# Mutating a nanobody against a Butyrivibrio LXG domain

The target was the LXG domain of a WXG superfamily protein from Butyrivibrio: MISNELKGELQNEIKILYQNYEQEAIKAYMPLIKALTNAVLPYTATGGKEIQNIIQGIQNGVEAYKHTDIIGMADALATALININERQWKV

The starting binder was a 115-residue nanobody: EVQLVESGGGLVQTGDSLRLSCAASGSNLEIIVMAWFRQAPGKQRELVARVSDDDSTLYADFAKVRFTISRDTAKQTVYLQMSSLRPEDTAVYYCAVIINFNLYWGQGTQVTVSS

Modelled complex:
Amino acid sequence: MISNELKGELQNEIKILYQNYEQEAIKAYMPLIKALTNAVLPYTATGGKEIQNIIQGIQNGVEAYKHTDIIGMADALATALININERQWKV
Amino acid sequence: EVQLVESGGGLVQTGDSLRLSCAASGSNLEIIVMAWFRQAPGKQRELVARVSDDDSTLYADFAKVRFTISRDTAKQTVYLQMSSLRPEDTAVYYCAVIINFNLYWGQGTQVTVSS
């Protein structure tokens, strides 16, 4: 289950990235990506479209981070968050 | 190329212990999390336990008391120590590892617990 705390952290990071408060947002990005990865892992065995989209968002975010693509980083998290909100969390 | 090699399964009696191992081969691996899943006949594959690169752990309810996950970072290996085994623990046990944010599965190792 993706916690309300993690959802809130995702929302705040997306906001900060789009507002161009970049130094602290960039530092927080990869720890947040790792937290999301750990939270999604239990659901990877049963799959589903939303889980696949969250994983794709993680991978896109990592790639954007490598290129310091701030908008791409924010877009990747926003995509993941949409799929978190649409998914019924079944194991 | 990444390869996962599982070992340690087998046929045991109720009450026995087993230790499963899974080694990730390859160089320059950024291992994010290592995990064990299991799949009993006629059931879906389910998480048993996972350990993250900061050593935090998560256990399924059935595993919290009897199973211990651990890792050896130098060997890129995850272990599952299973104690007080029961017939309902009979399953194929799968190693799963996230490396560079990609998910890899082992081939599975059979654990059979006779009454």
């Amino acid at each position: 289950m993706i916690s309300n705390e993690l959802k809130g952290e995702l929302q705040n990071e997306i906001k900060i990235l789009y507002q161009n408060y970049e130094q602290e947002a960039i530092k927080a990005y990869m720890p947040l990506i790792k937290a999301l990865t750990n939270a999604v892992l239990p659901y990877t065995a049963t799959g589903g479209k939303e889980i696949q989209n969250i994983i794709q968002g993680i991978q896109n975010g990592v790639e954007a981070y490598k290129h310091t693509d701030i908008i791409g980083m924010a877009d990747a998290l926003a995509t993941a968050l949409i799929n978190i909100n649409e998914r019924q969390w079944k194991v | 190329e990444v390869q996962l090699v599982e070992s340690g399964g087998g046929l045991v009696q109720t009450g026995d212990s087993l230790r499963l191992s899974c080694a990730a081969s390859g160089s320059n691996l950024e291992i994010i999390v290592m995990a064990w899943f299991r799949q009993a006949p006629g059931k879906q594959r389910e998480l048993v336990a996972r350990v993250s690169d900061d050593d935090s752990t998560l256990y399924a309810d059935f595993a919290k008391v009897r199973f211990t996950i651990s890792r050896d970072t130098a060997k890129q290996t995850v272990y599952l120590q299973m104690s007080s085994l029961r017939p309902e623990d009979t399953a194929v046990y799968y190693c799963a590892v996230i490396i560079n944010f990609n998910l890899y599965w082992g081939q599975g190792t059979q654990v059979t617990v006779s009454s």

The site was a helical surface of the target. Binder F101, in CDR3, lay in a largely hydrophobic patch formed by target M30, I33, K34, T37, I58 and V62. Binder V33, F37, R50 and I98 gathered around target L41, while framework side chains covered target P42 and A45. Polar contacts reached target K34, N38 and Q59.

Residues are numbered sequentially along each chain, not by an antibody scheme. All structures and binding effects here were computed rather than measured, and may be mistaken.

## Candidate 1: L58I and L103S

Together, L58I and L103S probably impaired binding severely. In CDR2, L58 had only grazed target P42, whereas L103 in CDR3 had rested against target T44. The variant could not be placed reliably on the target. Lost packing at 103 seemed the likelier cause, though the mutations were not separated.

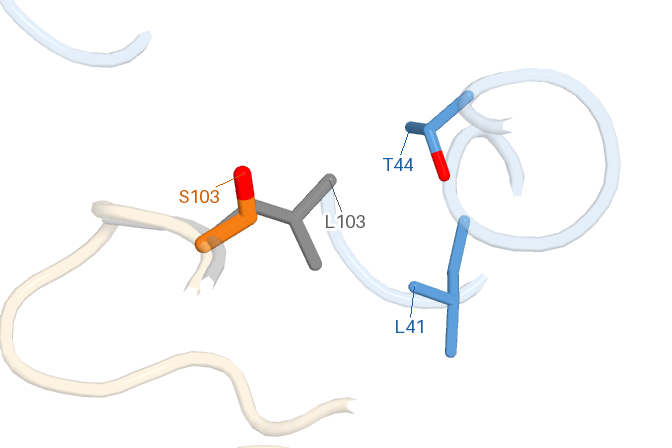
L103S overlaid on the earlier pose beside target L41 and T44, with the old side chain gray, the new one orange and target residues blue. Throughout, dashed lines are the polar contacts of just the one model drawn; some don't hold up in repeat predictions, and the text doesn't count them.

## Candidate 2: I32A and I98L

For I32A with I98L, the prediction was much weaker binding. I32 in CDR1 had leaned on target K34, and I98 in CDR3 on target T37 and L41. No convincing complex emerged. Alanine removes most of a side chain and leucine shifts its branch point, so either could have spoiled the fit.

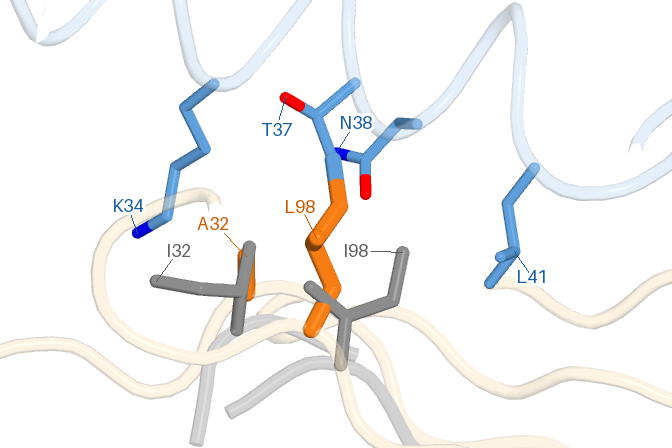
I98L and I32A beside target K34, T37, N38 and L41.

## Candidate 3: S52G and I98V

The S52G and I98V variant was predicted to bind about as strongly as the running best. Glycine gave up the hydrogen bond from S52 in CDR2 to target N38. Valine kept target T37 but no longer reached L41, which also lost its contact with binder R50. The starting design stayed in place.

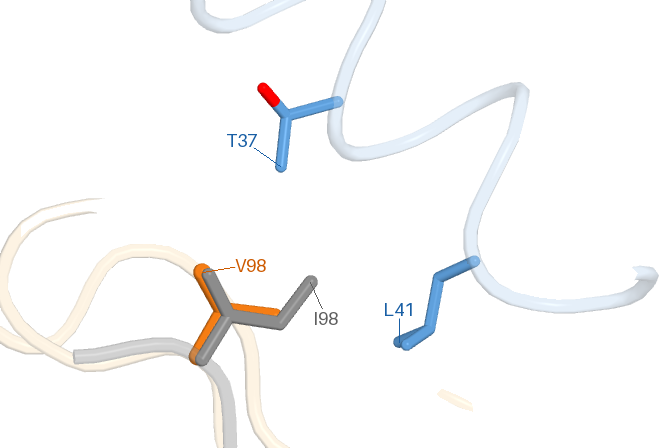
I98V beside target T37 and L41.

## Candidate 4: S52F

The computed result for S52F was a large loss. Serine had hydrogen-bonded to target N38, and with phenylalanine there was no dependable binding mode. Since glycine had been tolerated alongside I98V, crowding by the ring was a better explanation than the missing hydroxyl alone.

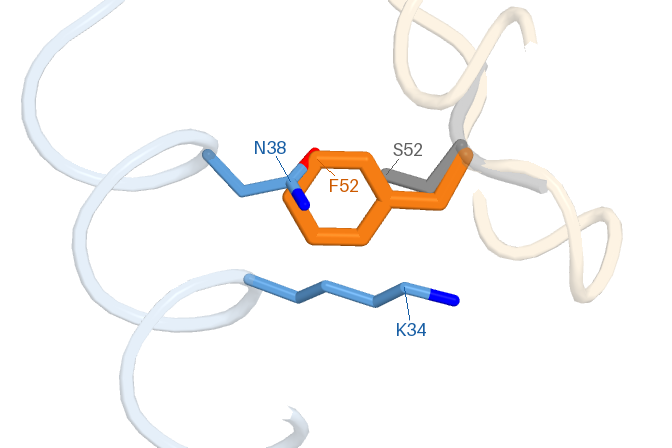
S52F overlaid on the earlier pose, near target K34 and N38.

## Candidate 5: R50I

R50I appeared highly detrimental to predicted binding. R50 in CDR2 had lain against target L41, and the variant found no clear position on the target. Although isoleucine is a reasonable partner for leucine, it may have lacked the reach or polar end needed here.

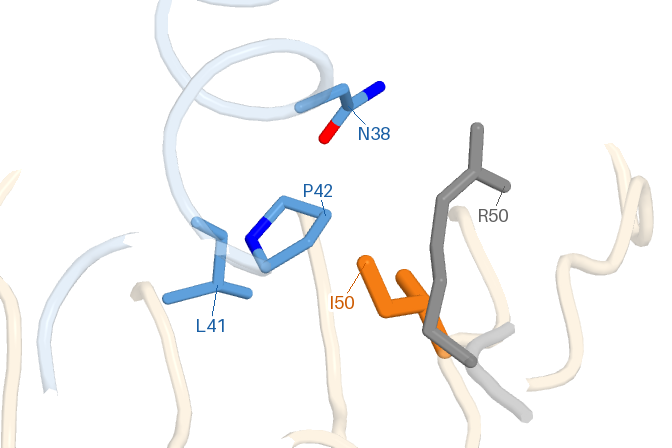
R50I beside target N38, L41 and P42.

## Candidate 6: I98V

I98V alone probably improved binding, according to the prediction, and became the running best. Valine, shorter by a carbon, stayed against target T37 and let go of L41. The contacts did not explain the gain. In hindsight, S52G may have cancelled this benefit in candidate 3.

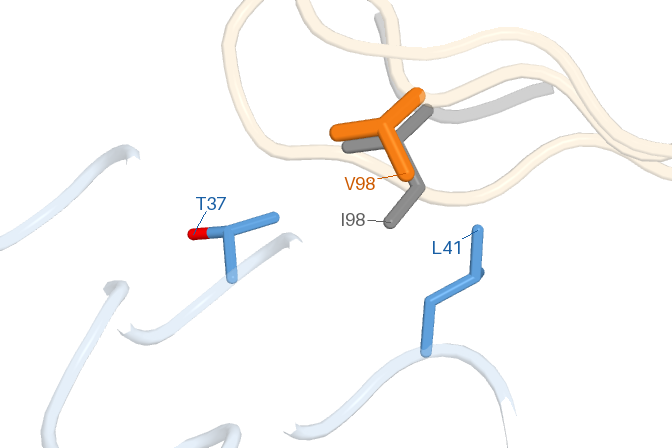
I98V with target T37 and L41.

## Candidate 7: I32A and V33D

Next came I32A with V33D, predicted to reduce binding sharply. These CDR1 residues had contacted target K34 and L41 respectively, and the variant gave no trustworthy complex. Burying a carboxylate against leucine would be costly, but I32A could also have contributed.

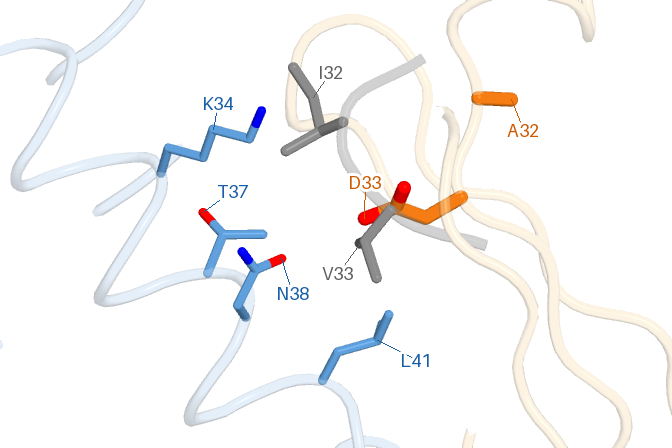
V33D and I32A beside target K34, T37, N38 and L41.

## Candidate 8: I32L and V98I

With I32L and V98I, the nanobody was expected to bind far less strongly than the running best. Leucine still met target K34, and the restored isoleucine touched both target T37 and L41, but binder F37 lost target P42. Undoing I98V presumably accounted for some of the loss; these modest contact changes did not explain its size.

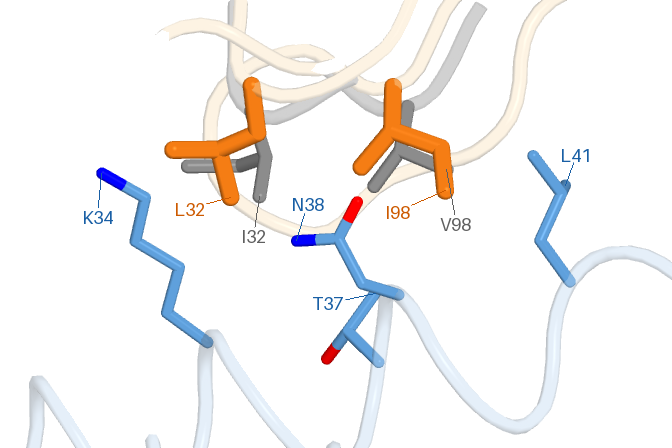
I32L and V98I beside target K34, T37, N38 and L41.

## Candidate 9: R50W

The prediction for R50W was a heavy loss. In the running best, R50 lay along target N38 and L41; with tryptophan, the binder's placement became uncertain. Taken with R50I, this suggested that hydrophobic bulk could not replace a flexible, polar-tipped side chain here.

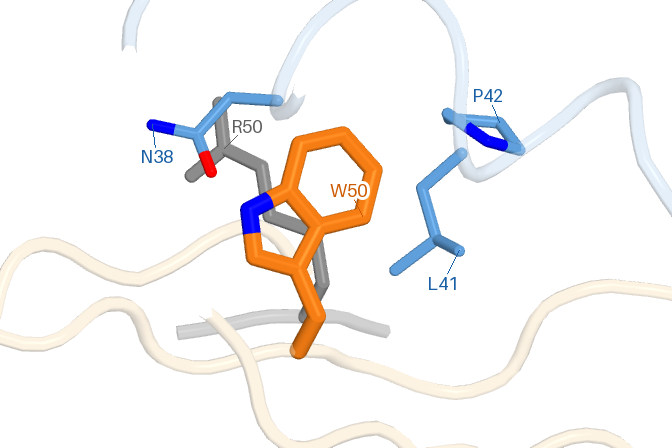
R50W beside target N38, L41 and P42.

## Candidate 10: D53W and L103T

D53W with L103T appeared very damaging to modelled binding. The pair removed the CDR2 carboxylate that formed a salt bridge with target K34 and shortened the side chain resting on target T44. No reliable complex remained, and either change could have been responsible.

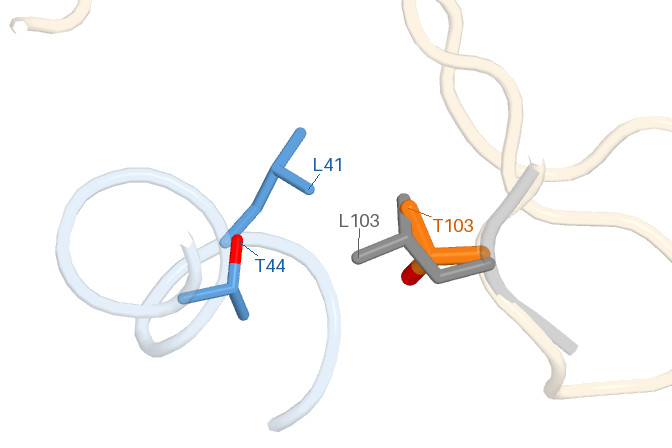
L103T overlaid on the earlier pose, near target L41 and T44.

## Candidate 11: V98H and F101M

V98H and F101M were predicted to impair binding greatly. V98 had sat against target T37, and F101 against target M30, I33, K34 and V62. The variant had no well-defined placement. Histidine may have been too large for its space, or methionine a poor substitute for a broad aromatic face.

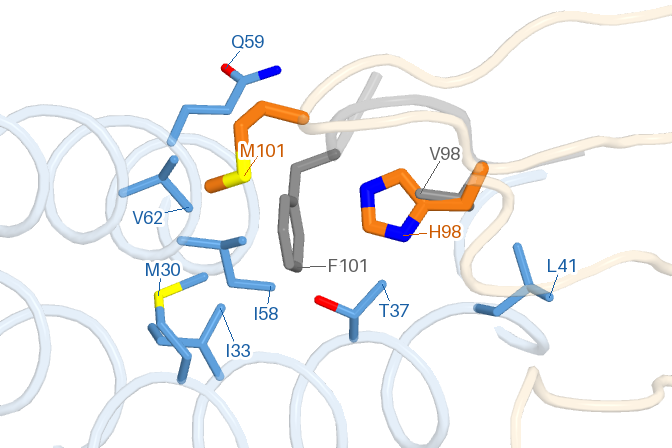
F101M and V98H overlaid on the earlier pose, among target M30, I33, T37, L41, I58, Q59 and V62.

## Candidate 12: F101W and L103Q

For F101W with L103Q, the prediction was stronger binding, and both joined V98 in the running best. W101 kept the contacts with target M30, I33, K34 and V62 and added a backbone hydrogen bond to target Q59. Q103 lay against target T44 as leucine had, and also hydrogen-bonded to it. These additions may have outweighed the loss of the bond between binder S52 and target N38, but neither mutation could be credited alone.

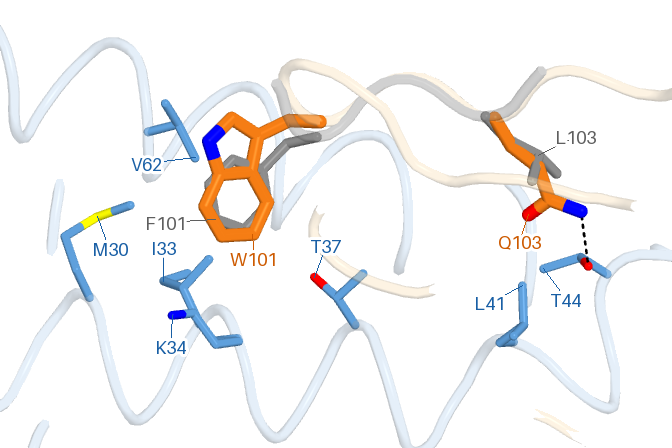
F101W and L103Q among target M30, I33, K34, T37, L41, T44 and V62.

## Candidate 13: S52T and Q103N

The S52T and Q103N variant was computed to bind much more weakly than the running best. S52 had by now only brushed target N38, while Q103 had both touched and hydrogen-bonded to target T44. No credible arrangement was found. Asparagine may have fallen short of T44, or threonine's extra methyl may have crowded CDR2.

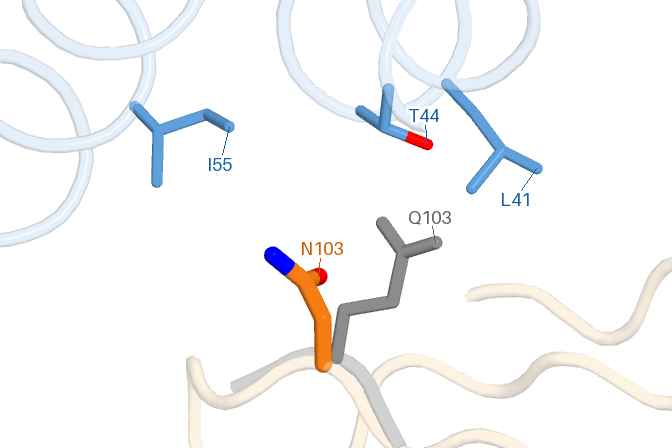
Q103N overlaid on the earlier pose, near target L41, T44 and I55.

## Candidate 14: R50Q and Q103W

The predicted result for R50Q with Q103W was a gain, and both were carried forward. Where arginine had rested on target N38 and L41, Q50 hydrogen-bonded to the N38 backbone and contacted L41 and P42. W103 gave up the hydrogen bond to target T44 but spread across T37, T44, I55 and I58. Binder W101 also picked up target T37 and I58. The benefit could have come from the new polar anchor, the broader hydrophobic cover, or both.

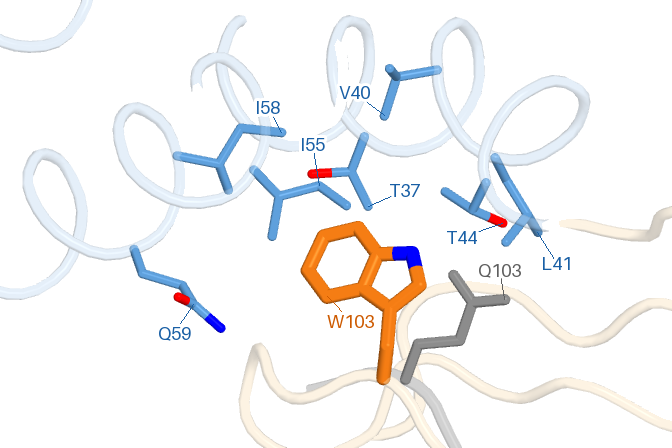
Q103W among target T37, V40, L41, T44, I55, I58 and Q59.

## Candidate 15: I32V

I32V appeared inconsequential for predicted binding and was not kept. Isoleucine had touched target K34 and T37, whereas valine retained only T37, and binder A35 slipped away from target L41. Those lost contacts were apparently dispensable.

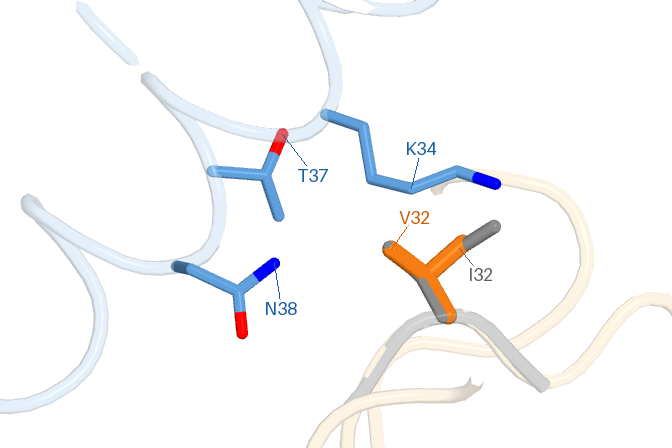
I32V beside target K34, T37 and N38.

## Candidate 16: N102H

N102H probably made no real difference to binding, as modelled. Asparagine and histidine at this CDR3 position both only skimmed target Q59, consistent with a peripheral role. The running best was unchanged.

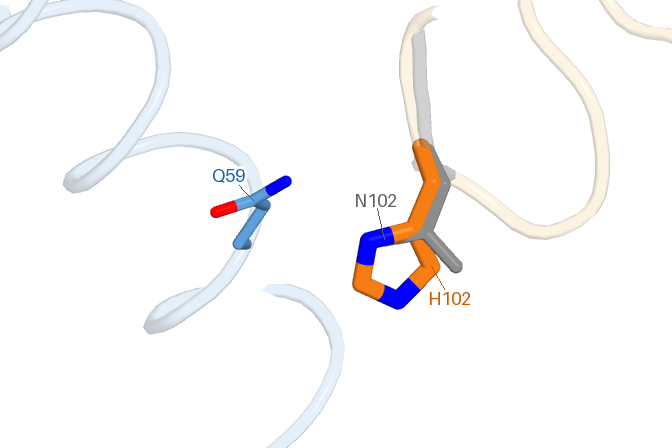
N102H beside target Q59.

## Candidate 17: N102H and W103Q

For N102H with W103Q, predicted binding was about the same, and neither was adopted. H102 now hydrogen-bonded to target Q59. Q103 traded tryptophan's broad cover for contact with target L41 and T44 and a hydrogen bond to T44. Binder W101 lost target T37 and I58, while binder D53 settled against target K34. The polar contacts may have offset the lost packing, or tryptophan may have contributed little to the gain in candidate 14.

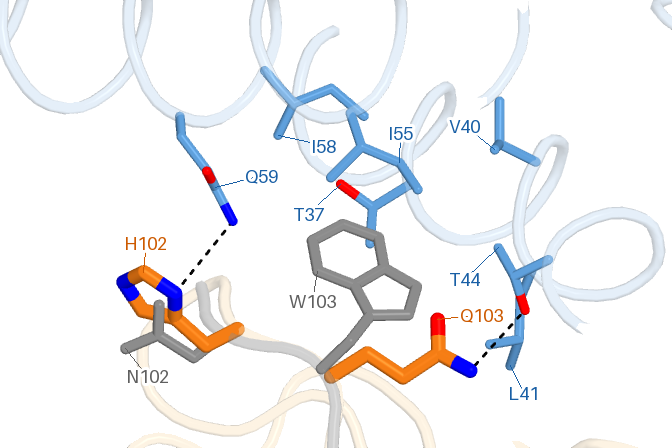
W103Q and N102H among target T37, V40, L41, T44, I55, I58 and Q59.

## The overall best: R50Q, I98V, F101W and L103W

Candidate 14 was the overall best, with a confidently modelled interface and far better predicted binding than the start.

Its sequence was: EVQLVESGGGLVQTGDSLRLSCAASGSNLEIIVMAWFRQAPGKQRELVAQVSDDDSTLYADFAKVRFTISRDTAKQTVYLQMSSLRPEDTAVYYCAVVINWNWYWGQGTQVTVSS

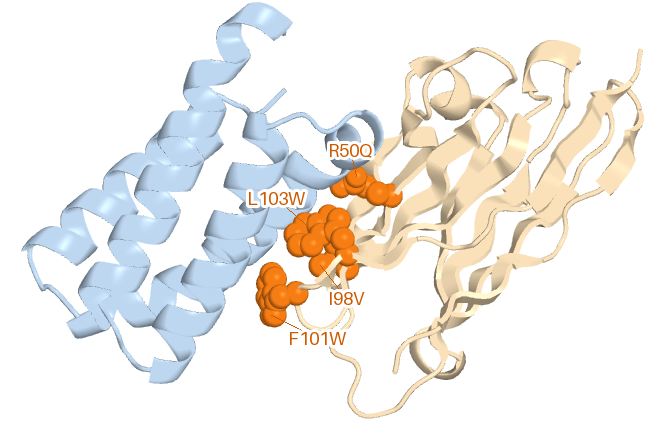
The whole final complex, with the target pale blue, the binder pale orange and the side chains that differ from the start as orange spheres.

## What this target wants from a binder

The predictions favored a large aromatic residue at binder 101, covering the target patch around M30, I33 and V62, with tryptophan in the best design. At binder 103 they favored enough length to reach target T44, whether through tryptophan's packing or glutamine's hydrogen bond. At binder 98, facing target T37, valine was preferred to isoleucine, the only gain traced to a single mutation.

Around target N38, L41 and P42, the favored residue at binder 50 was flexible and polar-tipped, either glutamine or arginine. Hydrophobic binder V33, F37 and L47 completed that surface, and framework R45 and W105 covered target A45. The best design also retained binder D53 opposite target K34 and a small residue at binder 52. Binder 32 accepted isoleucine or valine, and 102 asparagine or histidine.

The clearest things to avoid were isoleucine or tryptophan at binder 50 and phenylalanine at 52, each predicted to be very harmful alone. Short polar residues at 103, alanine or leucine at 32, aspartate at 33, threonine at 52, tryptophan at 53, leucine or histidine at 98 and methionine at 101 were also suspect, but their predicted losses all came in pairs, so the individual blame remained uncertain.